Scientist: The target is a thioredoxin fold domain-containing protein from Candidatus Methanomethylicaceae.

Target sequence: MSASIVDVSDKDFESLLDRNPIVVVEFWDPWCSICSEMAPVYEELAKKHRSEAVFAKLNMRENRKKPDEYEVYVTPTFIIFKDGREVQRLGGLIEPEKLEEELVGRIHSP

Starting minibinder: MSEGGRHYTRRGVRKMLKHALMFVDAQLPPEAQAGTKARLRELAEKSVEKALAFLEELAEKHGLNPEFVKDFLERMAEVAQ

Predicted starting complex, target first:
Amino acid sequence: MSASIVDVSDKDFESLLDRNPIVVVEFWDPWCSICSEMAPVYEELAKKHRSEAVFAKLNMRENRKKPDEYEVYVTPTFIIFKDGREVQRLGGLIEPEKLEEELVGRIHSP
Amino acid sequence: MSEGGRHYTRRGVRKMLKHALMFVDAQLPPEAQAGTKARLRELAEKSVEKALAFLEELAEKHGLNPEFVKDFLERMAEVAQ
């Protein structure tokens, strides 16, 4: 089973953003059942767009600094970064098509 | 701002409410969302602690993990300050 989504932590978060023009980060929590439901959806999205963006996930139970920095308190929350800057965020129970639409729009946006 | 030994601010309460409403959208079934959000807005105008207690009860009713909920509510109490 190929992993299309990388785990990111407080320590290597900025490095991930520095190395990659477009990054999607899911902030998640192992006790969040909706996060479990979104996992296959996110994996499929990552497989489809891996040549265009890096897809990552950050466990908020184990990493407290970056969630606080970006004011992420609700899981799941997806943040799209372009050139190291947050350009969009989507939270909650998200339709897969909505997340993909926002990602595609940001890949091609100036 | 002092409210019965609590140190909540108007700006903090608005920020707390914003994220509590997002929590409802993220974690509760669609049919429960509008009513819960309306009640949270109403309670938050009167008491942060009552708003958070209501959300805790409702989350528990819908089977959310207690540690998950407690962690969120503790963060919200901090945000409201």

Everything said here about structures and binding is computed, not measured.

What does F68A+R75I, in the binder's fourth helix, do?

Colleague: It is predicted to diminish binding sharply. Originally F68 lies against target D29, W31 and C32, while R75 touches target Y73 near the like-charged target R64. The mutant has no reliably placed complex, and either replacement could be responsible.

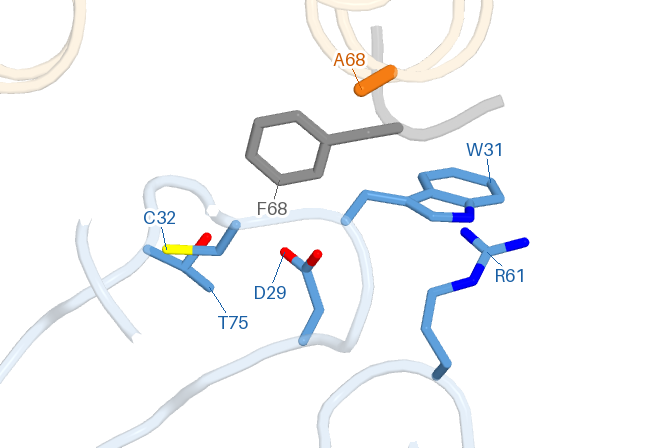
F68A beside target D29, W31 and C32, with the old side chain gray, the new one orange and target residues blue. Each close-up shows one of several predicted models, with close polar atoms joined by dashes; the text follows the consensus of the predictions, so the two can differ.

Scientist: What about A26F, in the first helix?

Colleague: Predicted affinity rises. Alanine only grazes the target, whereas phenylalanine rests on target V74, G91 and G92, and binder F23 now meets V74 too. Glycines leave their backbone exposed, which probably suits a flat ring. This becomes the current lead.

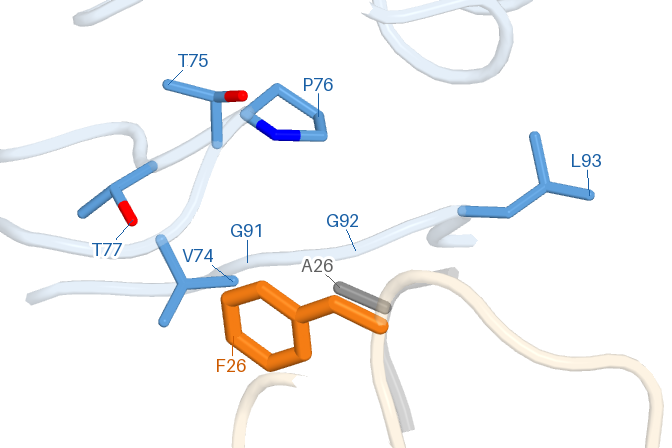
A26F with target V74, G91 and G92.

Scientist: And F26W+F68W?

Colleague: That mutant is predicted to bind worse. W26 additionally reaches target L90, while W68 trades its packing for hydrogen bonds to target D29 and T75. Binder Q27 gains contact with target V74, but binder F23 and F72 lose it. The larger rings may displace their neighbours, though their effects can't be separated.

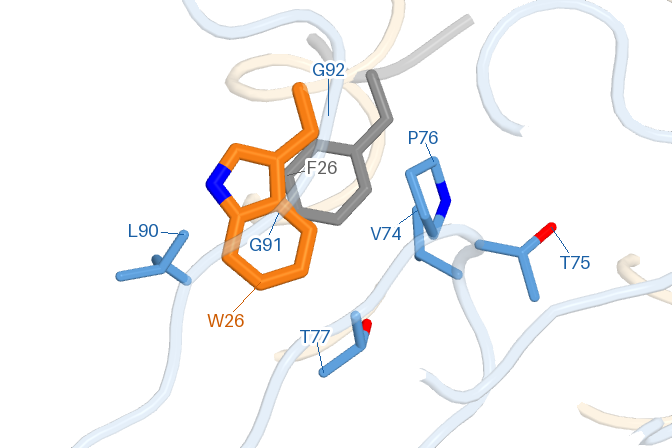
F26W with target V74, L90, G91 and G92.

Scientist: How does R75H fare?

Colleague: The predicted effect is strongly negative. In the current lead, R75 sits near target R64, another positive charge, yet with the mostly neutral histidine no dependable binding arrangement emerges. The contacts don't explain this loss.

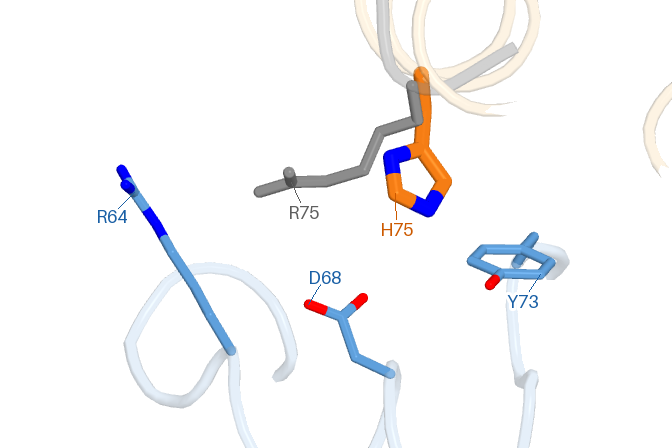
R75H near target R64, D68 and Y73.

Scientist: What about H19N+R75M, spanning the first and fourth helices?

Colleague: The pair is predicted to be roughly neutral, so the current lead stays. N19 touches target Y73 as histidine does. M75 removes the like-charge pairing with target R64 and leans on Y73, as binder K15 now does. A flexible, unbranched chain may be an adequate substitute for arginine here.

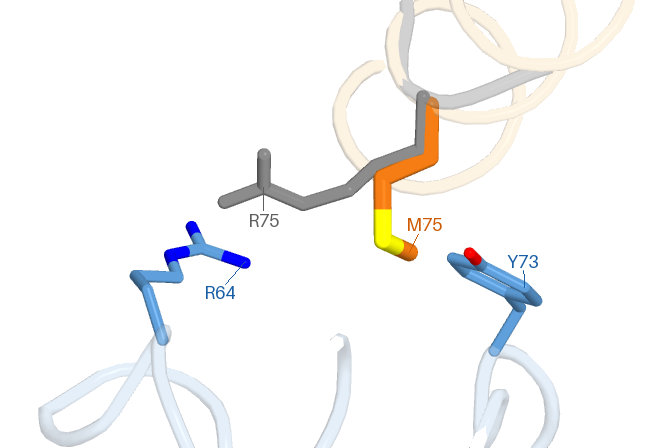
R75M with target R64 and Y73.

Scientist: And F23V, in the first helix?

Colleague: Predicted affinity falls steeply. F23 contacts target V74, and with valine the binder can't be placed with confidence. A short, branched side chain probably lacks the reach, and it is also less suited to a helix.

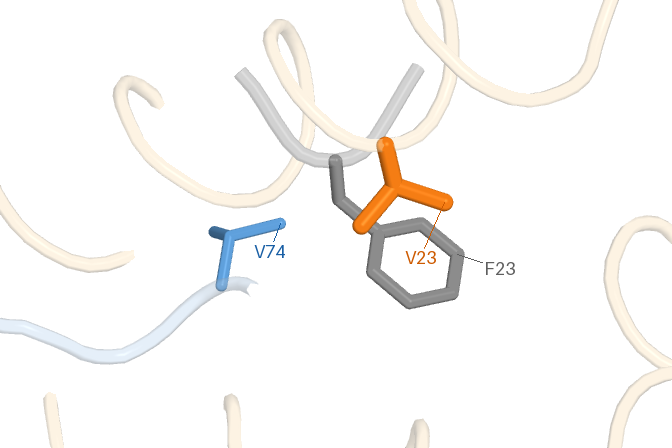
F23V overlaid on the earlier design's pose, beside target V74.

Scientist: What happens with K15R+F26A, both in the first helix?

Colleague: It is predicted to be deleterious. Arginine keeps lysine's salt bridge to target E71, but alanine gives up the ring's packing, and binder F23 leaves target V74. A new hydrogen bond from binder R75 to the target M60 backbone doesn't compensate. Given the A26F result, losing the ring is the likely cause.

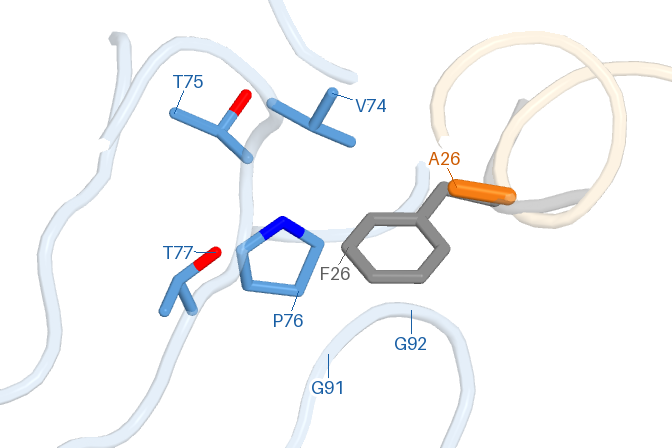
F26A with target V74, G91 and G92.

Scientist: And F26T?

Colleague: It is predicted to bind much worse. Threonine still touches target G91 and G92 but misses V74, and binder F68 loses its hold on target D29, W31 and C32. Size alone can't explain this, since alanine costs less. Branching next to the backbone may disturb the helix or its seating.

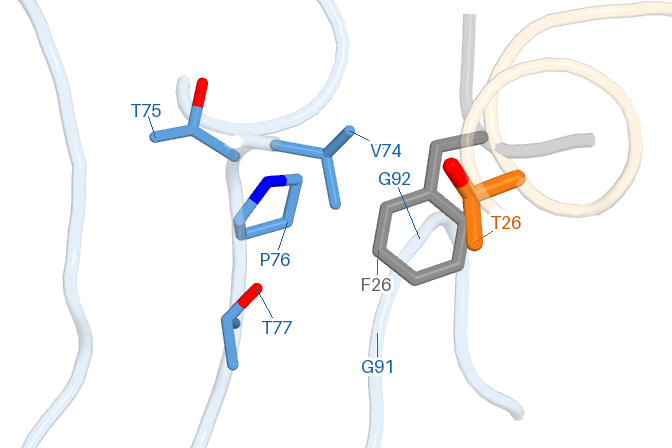
F26T with target V74, G91 and G92.

Scientist: What does F68Y do?

Colleague: It is predicted to boost binding. Tyrosine preserves the ring's contacts with target D29, W31 and C32 and adds hydrogen bonding to the backbone and side chain of target T75. Binder D71 also no longer sits close to the like-charged D29. The hydroxyl seems to add a polar anchor without sacrificing packing. Y68 joins F26 in the current lead.

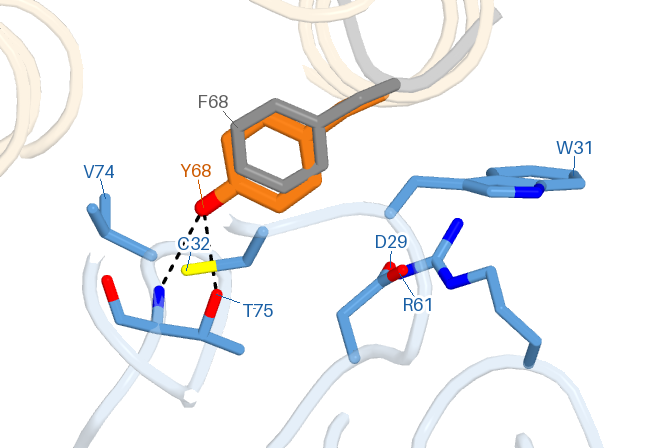
F68Y with target D29, W31, C32 and T75.

Scientist: How does F26A behave in this background?

Colleague: Predicted affinity falls. Alanine merely brushes the patch that phenylalanine covers. Binder M22 and F23 lose target V74, and binder D71 stops packing against target R61. The ring apparently helps seat other residues too.

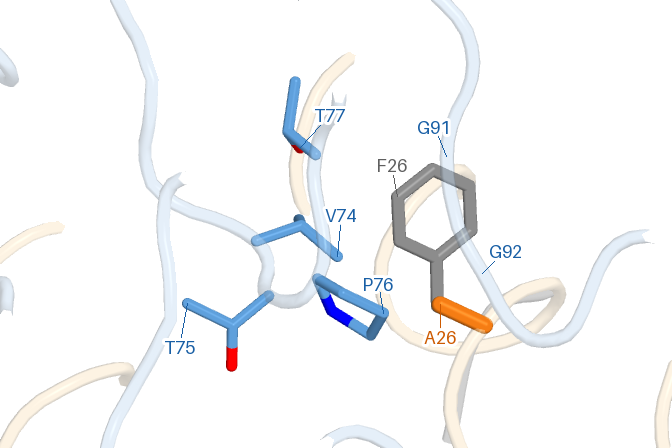
F26A beside target V74, T75, G91 and G92.

Scientist: What about K15R+Q27H, in the first helix?

Colleague: The predicted effect is positive, and both enter the current lead. R15 retains the salt bridge to target E71. H27 keeps glutamine's hydrogen bond to the target T75 backbone and also lies against target I34. Binder H19 gains packing and a hydrogen bond with E71, and binder F26 reaches T75, although binder D71 loses a salt bridge to target R61. Histidine's ring may usefully combine packing with hydrogen bonding, but neither replacement can take sole credit.

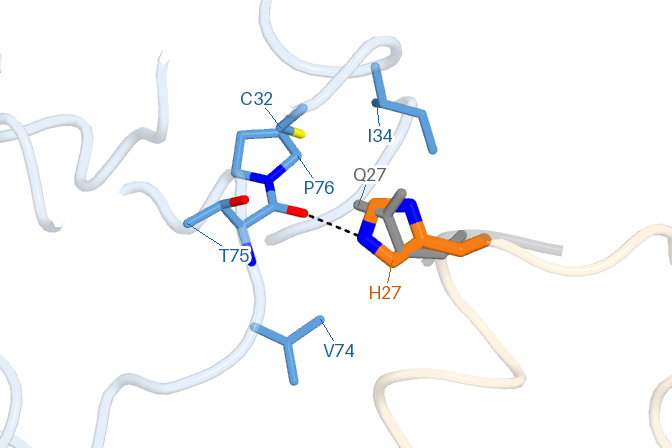
Q27H with target I34 and T75.

Scientist: And R75W?

Colleague: It is predicted to be highly deleterious. Tryptophan touches target M60, R64 and Y73, as arginine now does, but loses the hydrogen bond to the M60 backbone. Hydrogen bonds from binder H19 to target E71 and from the binder E67 backbone to target R61 also vanish, though binder D71 regains its bridge to R61. As with histidine, a rigid ring seems to fit poorly here.

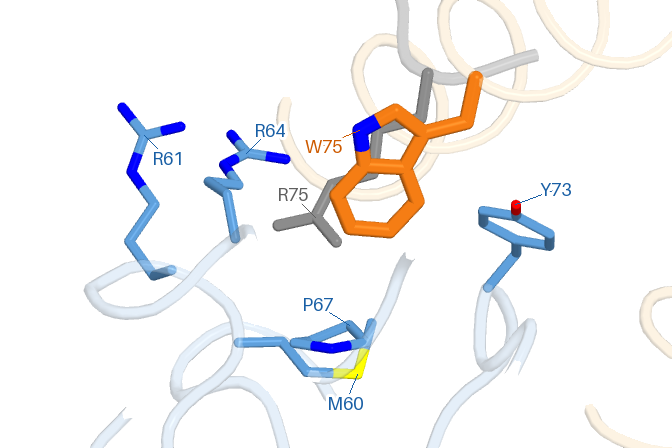
R75W with target M60, R64 and Y73.

Scientist: How about Y68S?

Colleague: This mutant is predicted to bind far worse. Tyrosine covers target D29, W31 and C32 while bonding to T75, whereas serine yields no trustworthy complex. A hydroxyl presumably achieves little without the ring that positions it and supplies the packing.

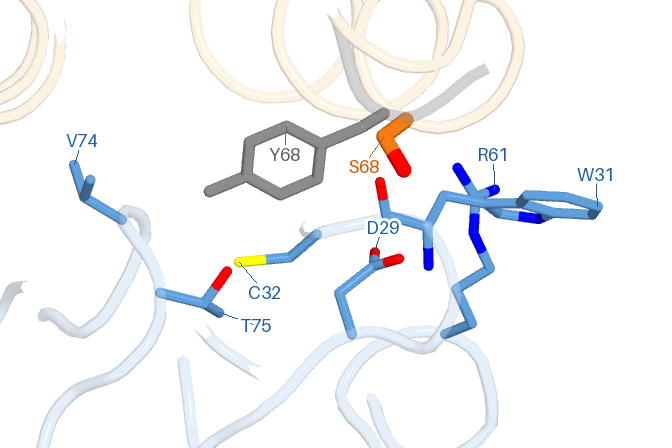
Y68S overlaid on the earlier design's pose, with target D29, W31, C32 and T75.

Scientist: What about Y68F+D71N, both in the fourth helix?

Colleague: Together they are predicted to diminish binding greatly. They remove the hydroxyl that bonds to target T75 and the negative charge that pairs with target R64, and the binder's placement becomes uncertain. Earlier leads dock with F68, so losing the charge may contribute, but D71N isn't examined alone.

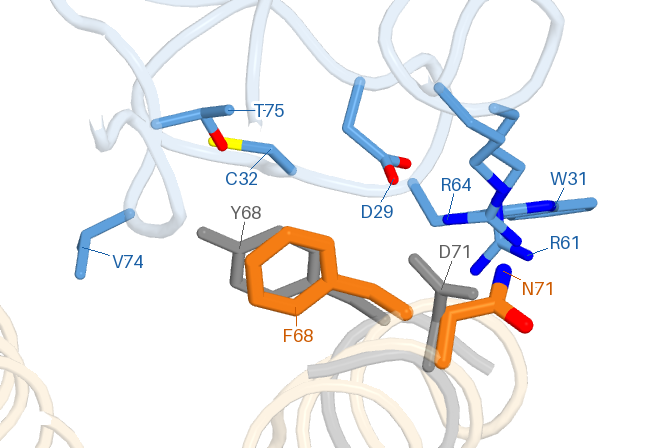
Y68F+D71N overlaid on the earlier design's pose, with target D29, R61, R64 and T75.

Scientist: And M22A+F72I, in the first and fourth helices?

Colleague: The predicted effect is strongly negative. M22 touches target V74, and F72 spans target Y73 and V74. In the mutant, A22 makes no lasting contact, I72 only skims Y73, and binder M76 loses Y73 as well. The pair probably strips hydrophobic cover from this loop, though each one's share is unclear.

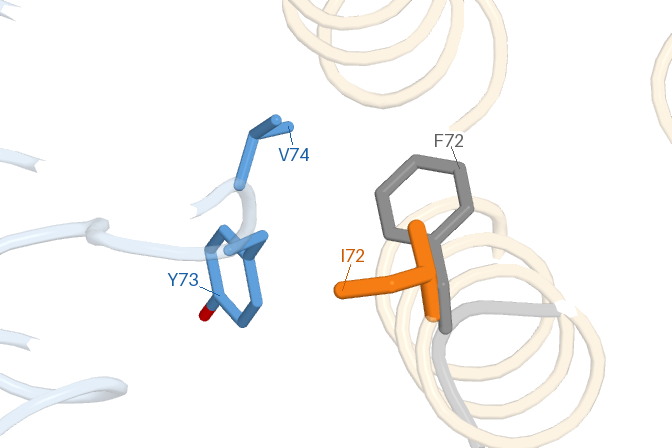
F72I with target Y73 and V74.

Scientist: What does F26A do with R15 and H27 present?

Colleague: Predicted affinity falls. Close packing against target V74, T75, G91 and G92 gives way to glancing contact. Binder M22 and F23 lose V74, and binder H19 loses its hydrogen bond to target E71. The other replacements don't appear to make the ring dispensable.

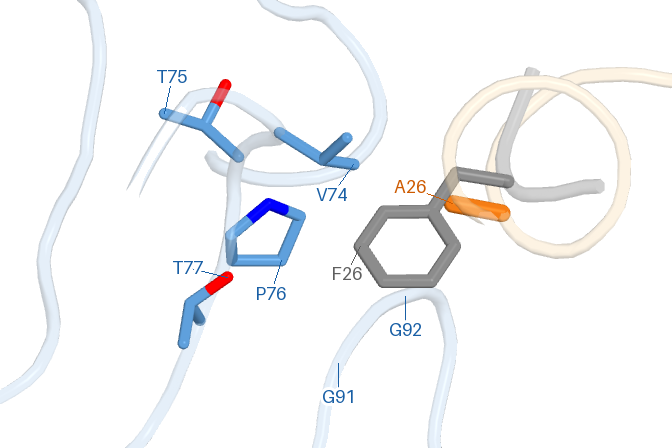
F26A with target V74, T75, G91 and G92.

Scientist: Which design comes out best overall?

Colleague: The one carrying K15R+A26F+Q27H+F68Y, which is predicted to bind far better than the start, with a confidently modelled interface.

Its sequence: MSEGGRHYTRRGVRRMLKHALMFVDFHLPPEAQAGTKARLRELAEKSVEKALAFLEELAEKHGLNPEYVKDFLERMAEVAQ

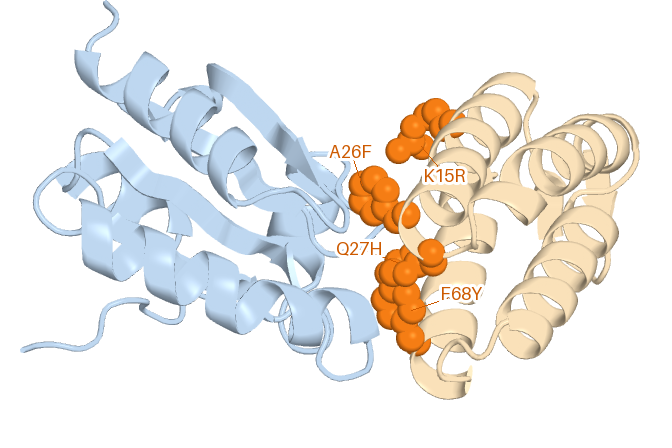
The whole final complex, with the target pale blue, the binder pale orange and side chains that differ from the start as orange spheres.

Scientist: So what does this target want from a binder?

Colleague: The predictions favor hydrophobic cover over the target's Y73 and V74 loop, with hydrogen bonds to neighbouring T75. The clearest binder preferences are phenylalanine at 26, lying across target V74, G91 and G92, and tyrosine at 68, resting against target W31 and C32 while bonding to T75. Binder F23 matters too, and M22, F72, M76 and V79 complete the cover.

Around that core, the favored binder has H27 meeting target I34 and the T75 backbone, a positive residue at 15 facing target E71, and D71 facing target R64, although the evidence for these comes from paired replacements. Binder position 75 seems to want a long, flexible chain, either arginine or perhaps methionine.

The predictions disfavor alanine or threonine at 26, valine at 23, serine at 68, histidine or tryptophan at 75, and shrinking 22 and 72 together. They also disfavor tryptophans at 26 and 68 together, which suggests that a ring's fit matters more than its bulk.